# Side-chain swaps in a nanobody against MsrA

Target, peptide methionine sulfoxide reductase MsrA from Hymenobacter: MRFVFLAFCQRRVLAGLLLGSLLLPAPLHAQSDRSTAGPAPTDTRGLAVATFGGGCFWSFEEIFEELRGVQAVVAGYSGGKVRNPSYEEVCSATTGHAESVQVYYDPRQLSYQTLLEVFLLGAHDPTTRNRQGPDAGPQYRSVAFYRTPQERQLIEAAIRRVDASHHYSSPVVTQVAAFTAFWPAESYHQGYYRLHPENPYLRHVSQPKVEKFRKAFPDRLKATAVL

Starting binder, a nanobody (VHH): EVQLVESGGGVVQPGRSLRLSCAASGFSLDYYVMHWVRQAPGKGLEWIGVINIIGETLYNPSLKSLVTISRDDSTNTLYLQMNSLRAEDTAIYYCARMDVDSESIFFDYWGKGTLVTVSS

The predicted pose of the binder on its target:
Amino acid sequence: MRFVFLAFCQRRVLAGLLLGSLLLPAPLHAQSDRSTAGPAPTDTRGLAVATFGGGCFWSFEEIFEELRGVQAVVAGYSGGKVRNPSYEEVCSATTGHAESVQVYYDPRQLSYQTLLEVFLLGAHDPTTRNRQGPDAGPQYRSVAFYRTPQERQLIEAAIRRVDASHHYSSPVVTQVAAFTAFWPAESYHQGYYRLHPENPYLRHVSQPKVEKFRKAFPDRLKATAVL
Amino acid sequence: EVQLVESGGGVVQPGRSLRLSCAASGFSLDYYVMHWVRQAPGKGLEWIGVINIIGETLYNPSLKSLVTISRDDSTNTLYLQMNSLRAEDTAIYYCARMDVDSESIFFDYWGKGTLVTVSS
């Protein structure tokens, strides 16, 4: 069983090595020049911040971007001990990082408790350990990062409420982890869902997740998300 | 041996500024998340703010304009700058190291605290 998991990670690394310095066509062509990704806001006064992992950050970023009260979402890495990791390093599943989003929001429009509800009930499947749909590995795990004692309590309470509701047939397995740092992903990852509408992964994997979120929380969407 | 030693407390007049220090030994500050907390007489602990391993800070909203957390990695010292001090800022001030591995505790090491008294 361990060898099957390592084979997935090694296959990605081997594909990169076999291509030498050759870049993959789609991601690399859109990488640095076309990124209009929503970086961290330059003015964070009056904003709150939260960090979550729940599988591929392309759909995760889009879901939180569509939520009313969210000012910016940055795709990146958190939870591991490797400083300033690359996408390739995180894909190796050896850094301890999860693919994550950092969500900057207006706490007068959107509470942390509501954000946790969206995370657990609308943004991903929190019942699969080290997996999210077709994506297997610890980098795709469900995780909520707390910065304060109050946030830790609120995350734990939200998990208990979701389990008690029987919304899922299996228990929530979300890791409740201390926040240490957030490392922004490479610029070509930012805003990827919106920039690559014809990408097959986005059409077949990400789009159904975004549509499911919109159906679960129709009264919390930004006006632009309805369009 | 992990130790945290706060200093810089004392009696100050309202409206003045004060900088507290927290000398850390037995670990490097830039690999750990550090917090400042305080306890006013007869009250519970109040969280002041946090500095993470890359130097980003987050503050209690009620104190945000009055406090600044910084650190000097070359001296392994954490600082709390407090401005426009008020009588309600009278408290014992602690630095504390966040425990990233425990499910049962939030801070694994504390200093002894330093008393700040704001008196007219």

The site on MsrA centres on two stretches, Y146 to R152 and Q175 to W183, with the loop carrying R83 alongside. The nanobody's CDR1 loop meets target R83 and T180, while CDR2 covers R147, T180, A181 and W183. CDR3 reaches Y146, T148, A178 and the helix bearing P149 and R152. Residues are numbered sequentially along each chain, without an antibody numbering scheme.

Every structure and every effect on binding here comes from computational prediction, and none is measured. Each design makes one swap in the best design so far, initially the starting nanobody.

## 1. Y31D

Is Y31D, in CDR1, predicted to strengthen or weaken the complex with MsrA?

It strengthens the modelled complex. Binder Y31 lies against target R83, whereas the shorter D31 only grazes it, so packing does not explain the gain. A negative charge near the arginine may be worth more than the ring, although no salt bridge appears. Y31D is carried forward.

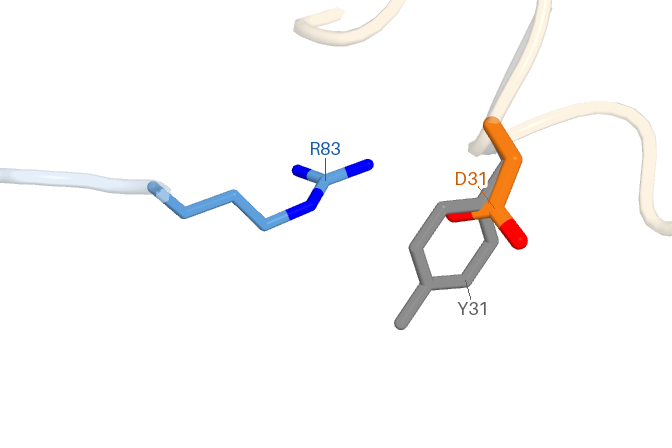
Y31D beside target R83, with the old side chain in gray, the new one in orange and target residues in blue. Dashes in these pictures mark polar contacts in a single prediction; some don't hold up in repeat predictions, and the text doesn't count them.

## 2. I53F

Does I53F, in CDR2, make a better or a worse predicted binder?

A far worse one. Binder I53 rests on target T180 and A181, and its backbone hydrogen-bonds to that of T180. With F53, the nanobody cannot be placed reliably on the target. The ring may be too bulky to let the two backbones meet. I53 stays.

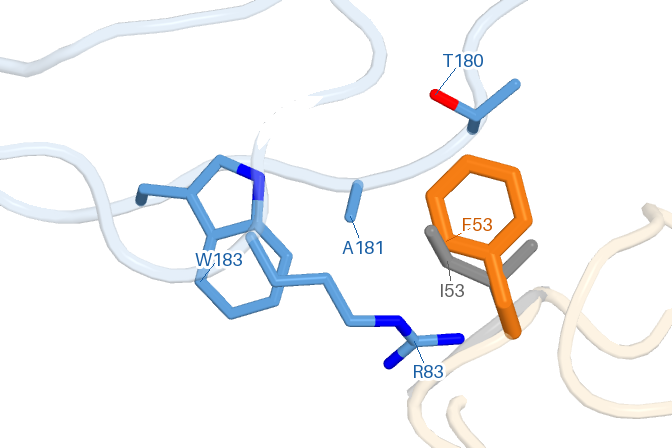
I53F overlaid on the earlier pose, with target R83, T180, A181 and W183.

## 3. I53Y

Does the I53Y variant retain, exceed or fall short of the predicted binding of the best design so far?

It falls far short. Tyrosine adds a hydroxyl to the ring just tried, and again no dependable complex emerges. Both results suggest that the space beside target T180 and A181 suits a compact, branched side chain better than an aromatic one. The swap is dropped.

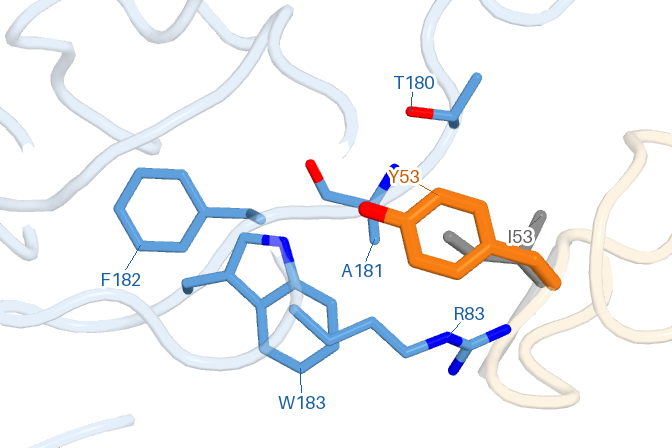
I53Y overlaid on the earlier pose, with target R83 and T180 to W183.

## 4. N52T

Does N52T, in CDR2, strengthen or weaken the modelled complex?

It weakens it greatly. Binder N52 only brushes target F179 and T180, yet the T52 variant has no clear docking position. Such light contacts do not explain the loss. Asparagine might help shape the loop that presents binder I53, in a way that branched threonine cannot. N52 is kept.

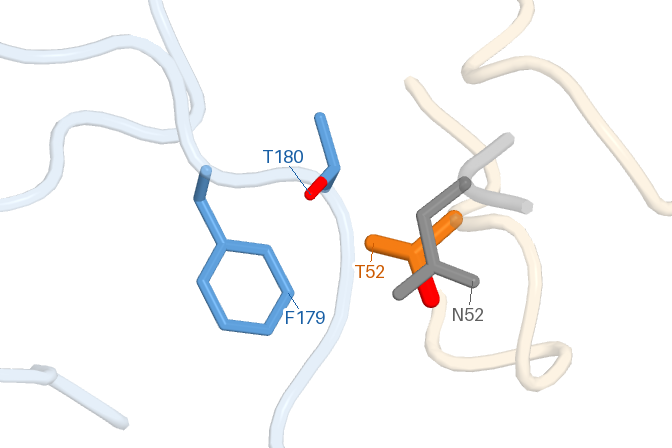
N52T near target F179 and T180.

## 5. M98F

Would you expect M98F, in CDR3, to give a better or a worse binder?

A much worse binder is predicted. Binder M98 fits against target Y146 and A178, while the F98 variant's placement is uncertain. Both side chains are hydrophobic, so shape is the likelier cause: methionine can bend into a space that may exclude a rigid ring. M98 stays.

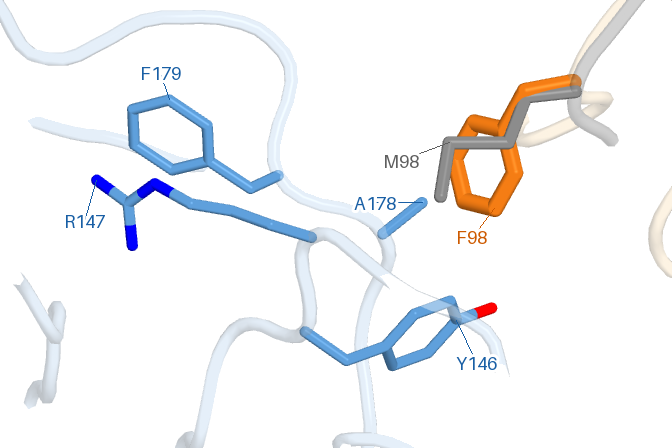
M98F superimposed on the earlier pose, with target Y146, R147, A178 and F179.

## 6. V33Y

With V33Y in CDR1, does computed binding match, exceed or fall short of that of the best design so far?

It falls short by a wide margin. The binder's small V33 sits against target T180, and replacing it with tyrosine leaves no trustworthy pose. There is probably too little room for a large ring here. The swap is set aside.

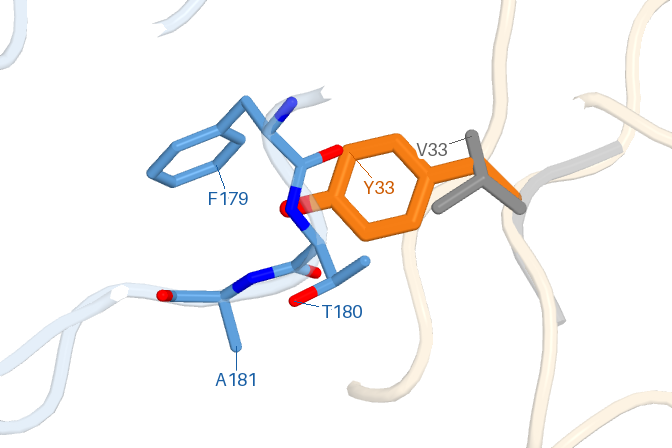
V33Y superimposed on the earlier pose, with target F179, T180 and A181.

## 7. L58H

Is the predicted complex stronger or weaker with L58H in CDR2?

Much weaker. Binder L58 leans on target R147, whose long side chain offers a hydrocarbon stem as well as a charged tip. The H58 variant gives no reliable arrangement to inspect, but a flat, polar histidine may be a poorer partner for that stem. L58 remains.

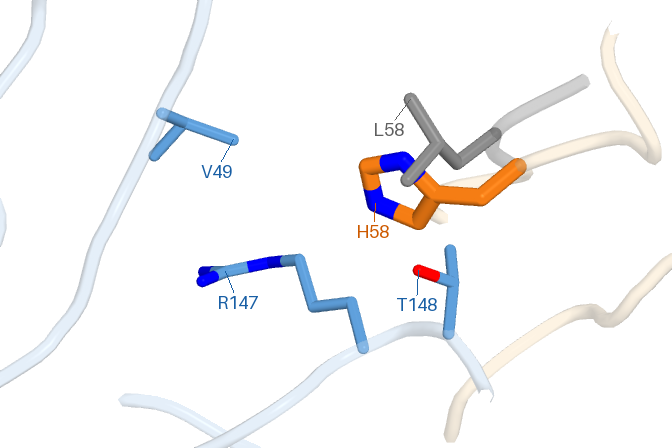
L58H with target V49, R147 and T148.

## 8. F106Y

Does F106Y, in CDR3, turn the nanobody into a better or a worse predicted binder?

A far worse one. Binder F106 contacts target Y146, T148, P149 and R152, while Y106 keeps only Y146 and R152. The sole chemical difference is a hydroxyl, and its need for room and a polar partner may shift the ring away from T148 and P149. F106 stays.

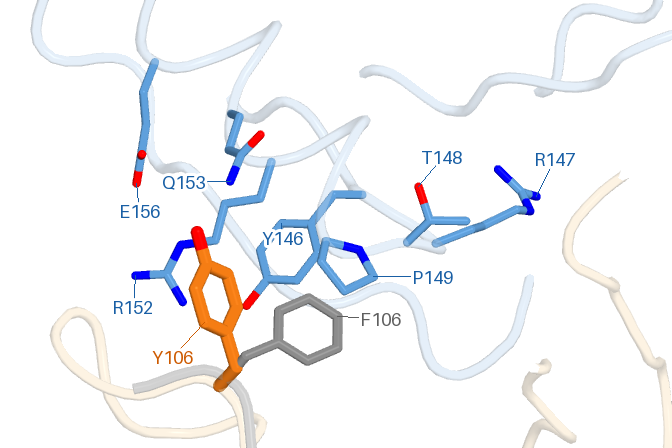
F106Y among target residues including Y146, T148, P149 and R152.

## 9. F106V

Does the F106V variant keep, surpass or fall below the modelled binding of the best design so far?

It falls far below, and its position on MsrA becomes uncertain. Valine is hydrophobic but probably too short to span the patch from target Y146 to the helix, as phenylalanine does. The best design so far still carries only Y31D.

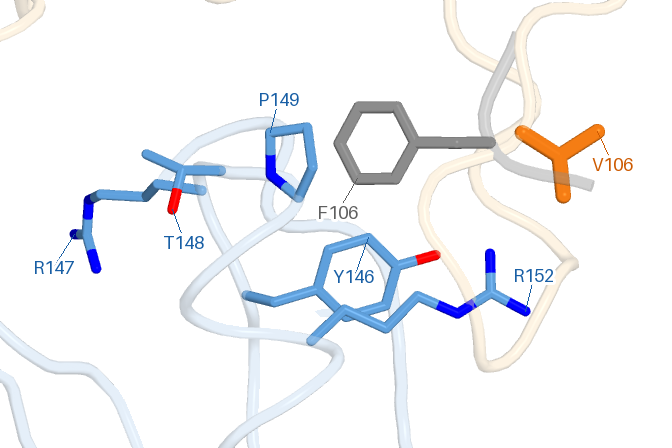
F106V laid over the earlier pose, with target Y146 to P149 and R152.

## 10. I105S

Does I105S, in CDR3, strengthen or weaken the computed complex?

It strengthens it. Binder residue 105 hydrogen-bonds to target R152 through its backbone both before and after the swap. Neighbouring F106 loses its packing against R152, so the contacts do not account for the gain. Perhaps a small polar residue suits a position where isoleucine's hydrophobic bulk does little for the interface. I105S is carried forward with Y31D.

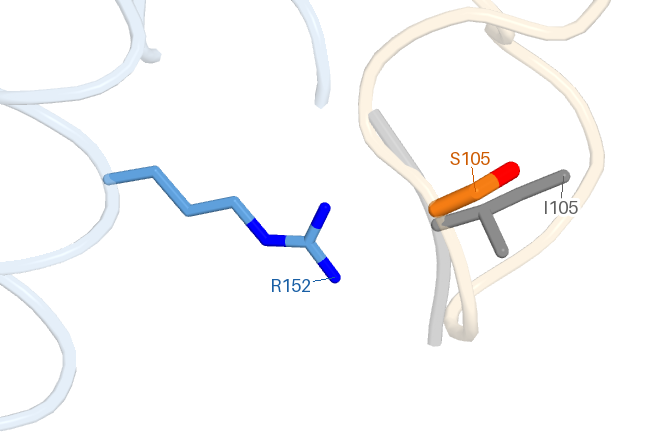
I105S beside target R152.

## 11. E103L

Is the nanobody expected to bind better or worse with E103L in CDR3?

Neither; predicted binding stays comparable. Binder E103 and L103 both make a backbone hydrogen bond to target R152. That bond needs no particular side chain, which may be why a charged residue and a hydrophobic one fare alike. With no clear gain, E103 is kept.

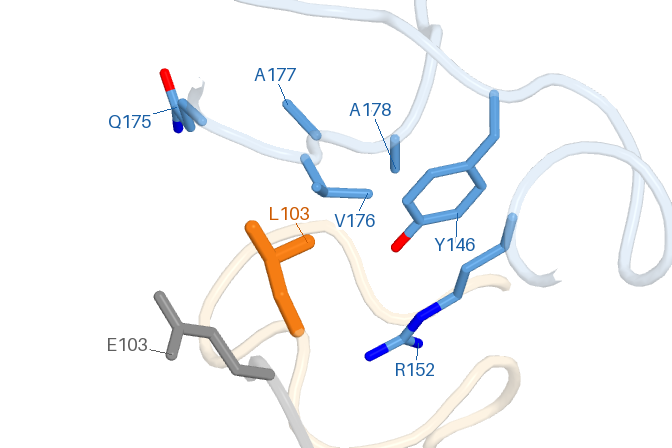
E103L with target Y146, R152 and Q175 to A178.

## 12. V50D

Does the variant with V50D in CDR2 retain, exceed or fall short of the predicted binding of the best design so far?

It falls far short. Binder V50 makes only glancing contact with target R147. An aspartate might seem a natural partner for that arginine, but the variant yields no convincing complex. If valine is partly buried within the nanobody, a charge there would be costly. V50 stays.

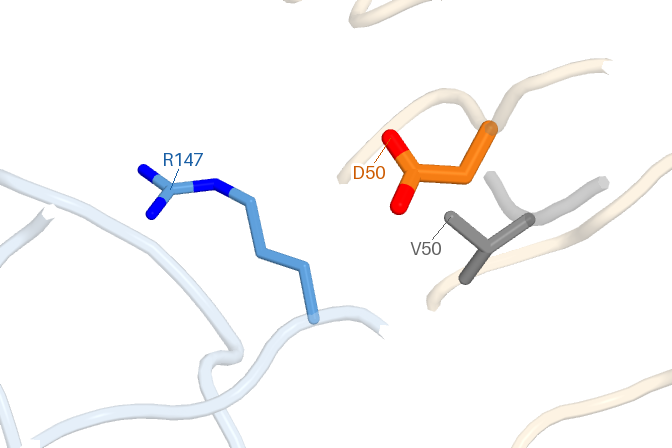
V50D near target R147.

## 13. V50Y

Does V50Y strengthen or weaken the modelled complex?

It weakens it sharply, again leaving the docking unresolved. Valine's slight contact with target R147 explains neither result. Since both a charge and a large ring fare badly, binder position 50 probably needs a small nonpolar side chain. This swap is also dropped.

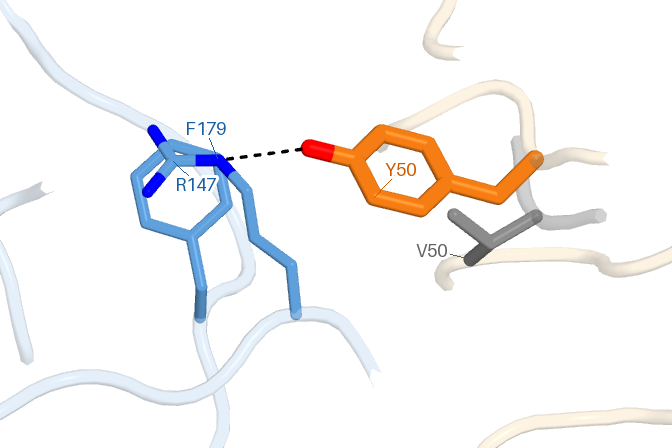
V50Y near target R147 and F179.

## 14. V33P

Does V33P, in CDR1, make a better or a worse predicted binder?

A better one. Binder P33 rests on target T180 as valine does, and the new contacts appear in CDR3. Binder M98 now reaches target R147, while binder E103 lies against target A177 and hydrogen-bonds to the backbone of A178. Unlike the tyrosine tried here, proline is compact, and its restricted backbone may help the loops settle against the target. V33P joins Y31D and I105S.

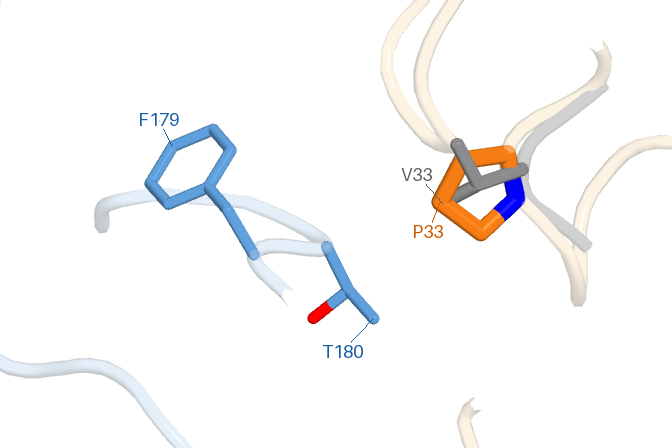
V33P beside target F179 and T180.

## 15. F106Y

With P33 and S105 now in the binder, does F106Y retain, exceed or fall short of the computed binding of the best design so far?

It falls short, though less severely than in design 8. Here binder F106 contacts target Y146, R147, T148, P149 and R152. Y106 holds only P149 and R152, and binder E103 also loses its packing against target A178. In both settings tyrosine gives up part of the patch, suggesting that the hydroxyl is hard to accommodate. F106 is kept.

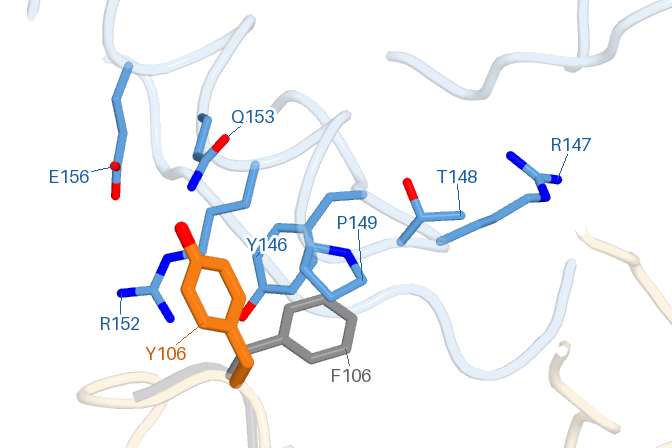
F106Y with target residues including Y146 to P149 and R152.

## The best design

The best design overall is design 14, which combines Y31D, V33P and I105S. It is predicted to bind far better than the starting nanobody, and its interface is modelled with confidence.

Its sequence: EVQLVESGGGVVQPGRSLRLSCAASGFSLDDYPMHWVRQAPGKGLEWIGVINIIGETLYNPSLKSLVTISRDDSTNTLYLQMNSLRAEDTAIYYCARMDVDSESSFFDYWGKGTLVTVSS

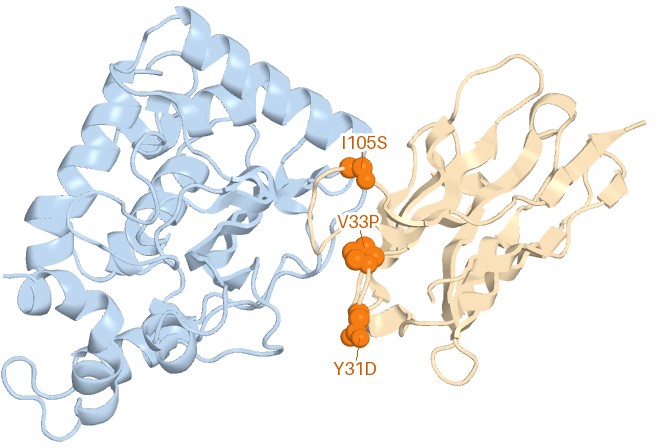
The whole complex, with MsrA in pale blue, the nanobody in pale orange and the side chains from Y31D, V33P and I105S as orange spheres.

## What this site wants from a binder

The predictions favor closely fitted hydrophobic side chains at the core. In the binder, that means phenylalanine at 106 over target Y146 to P149 and R152, flexible methionine at 98 against Y146, R147 and A178, isoleucine at 53 on T180 and A181, and leucine at 58 on R147. Binder W47, I54, V100 and F107 add packing, and D101 forms a salt bridge with target K81, though no swap tests these.

Backbone hydrogen bonds link binder 30 to target R83, binder 53 to target T180, and binder 103 and 105 to target R152. Around them, the predictions favor aspartate over tyrosine at binder 31, compact proline at 33 and small, polar serine at 105, while 103 accepts glutamate or leucine in the setting tested.

They disfavor aromatic rings at binder 33, 50, 53 and 98, histidine at 58, aspartate at 50, and either an added hydroxyl or a short valine at 106. They also favor keeping V50 and N52, which make little contact with MsrA yet tolerate none of the swaps tried.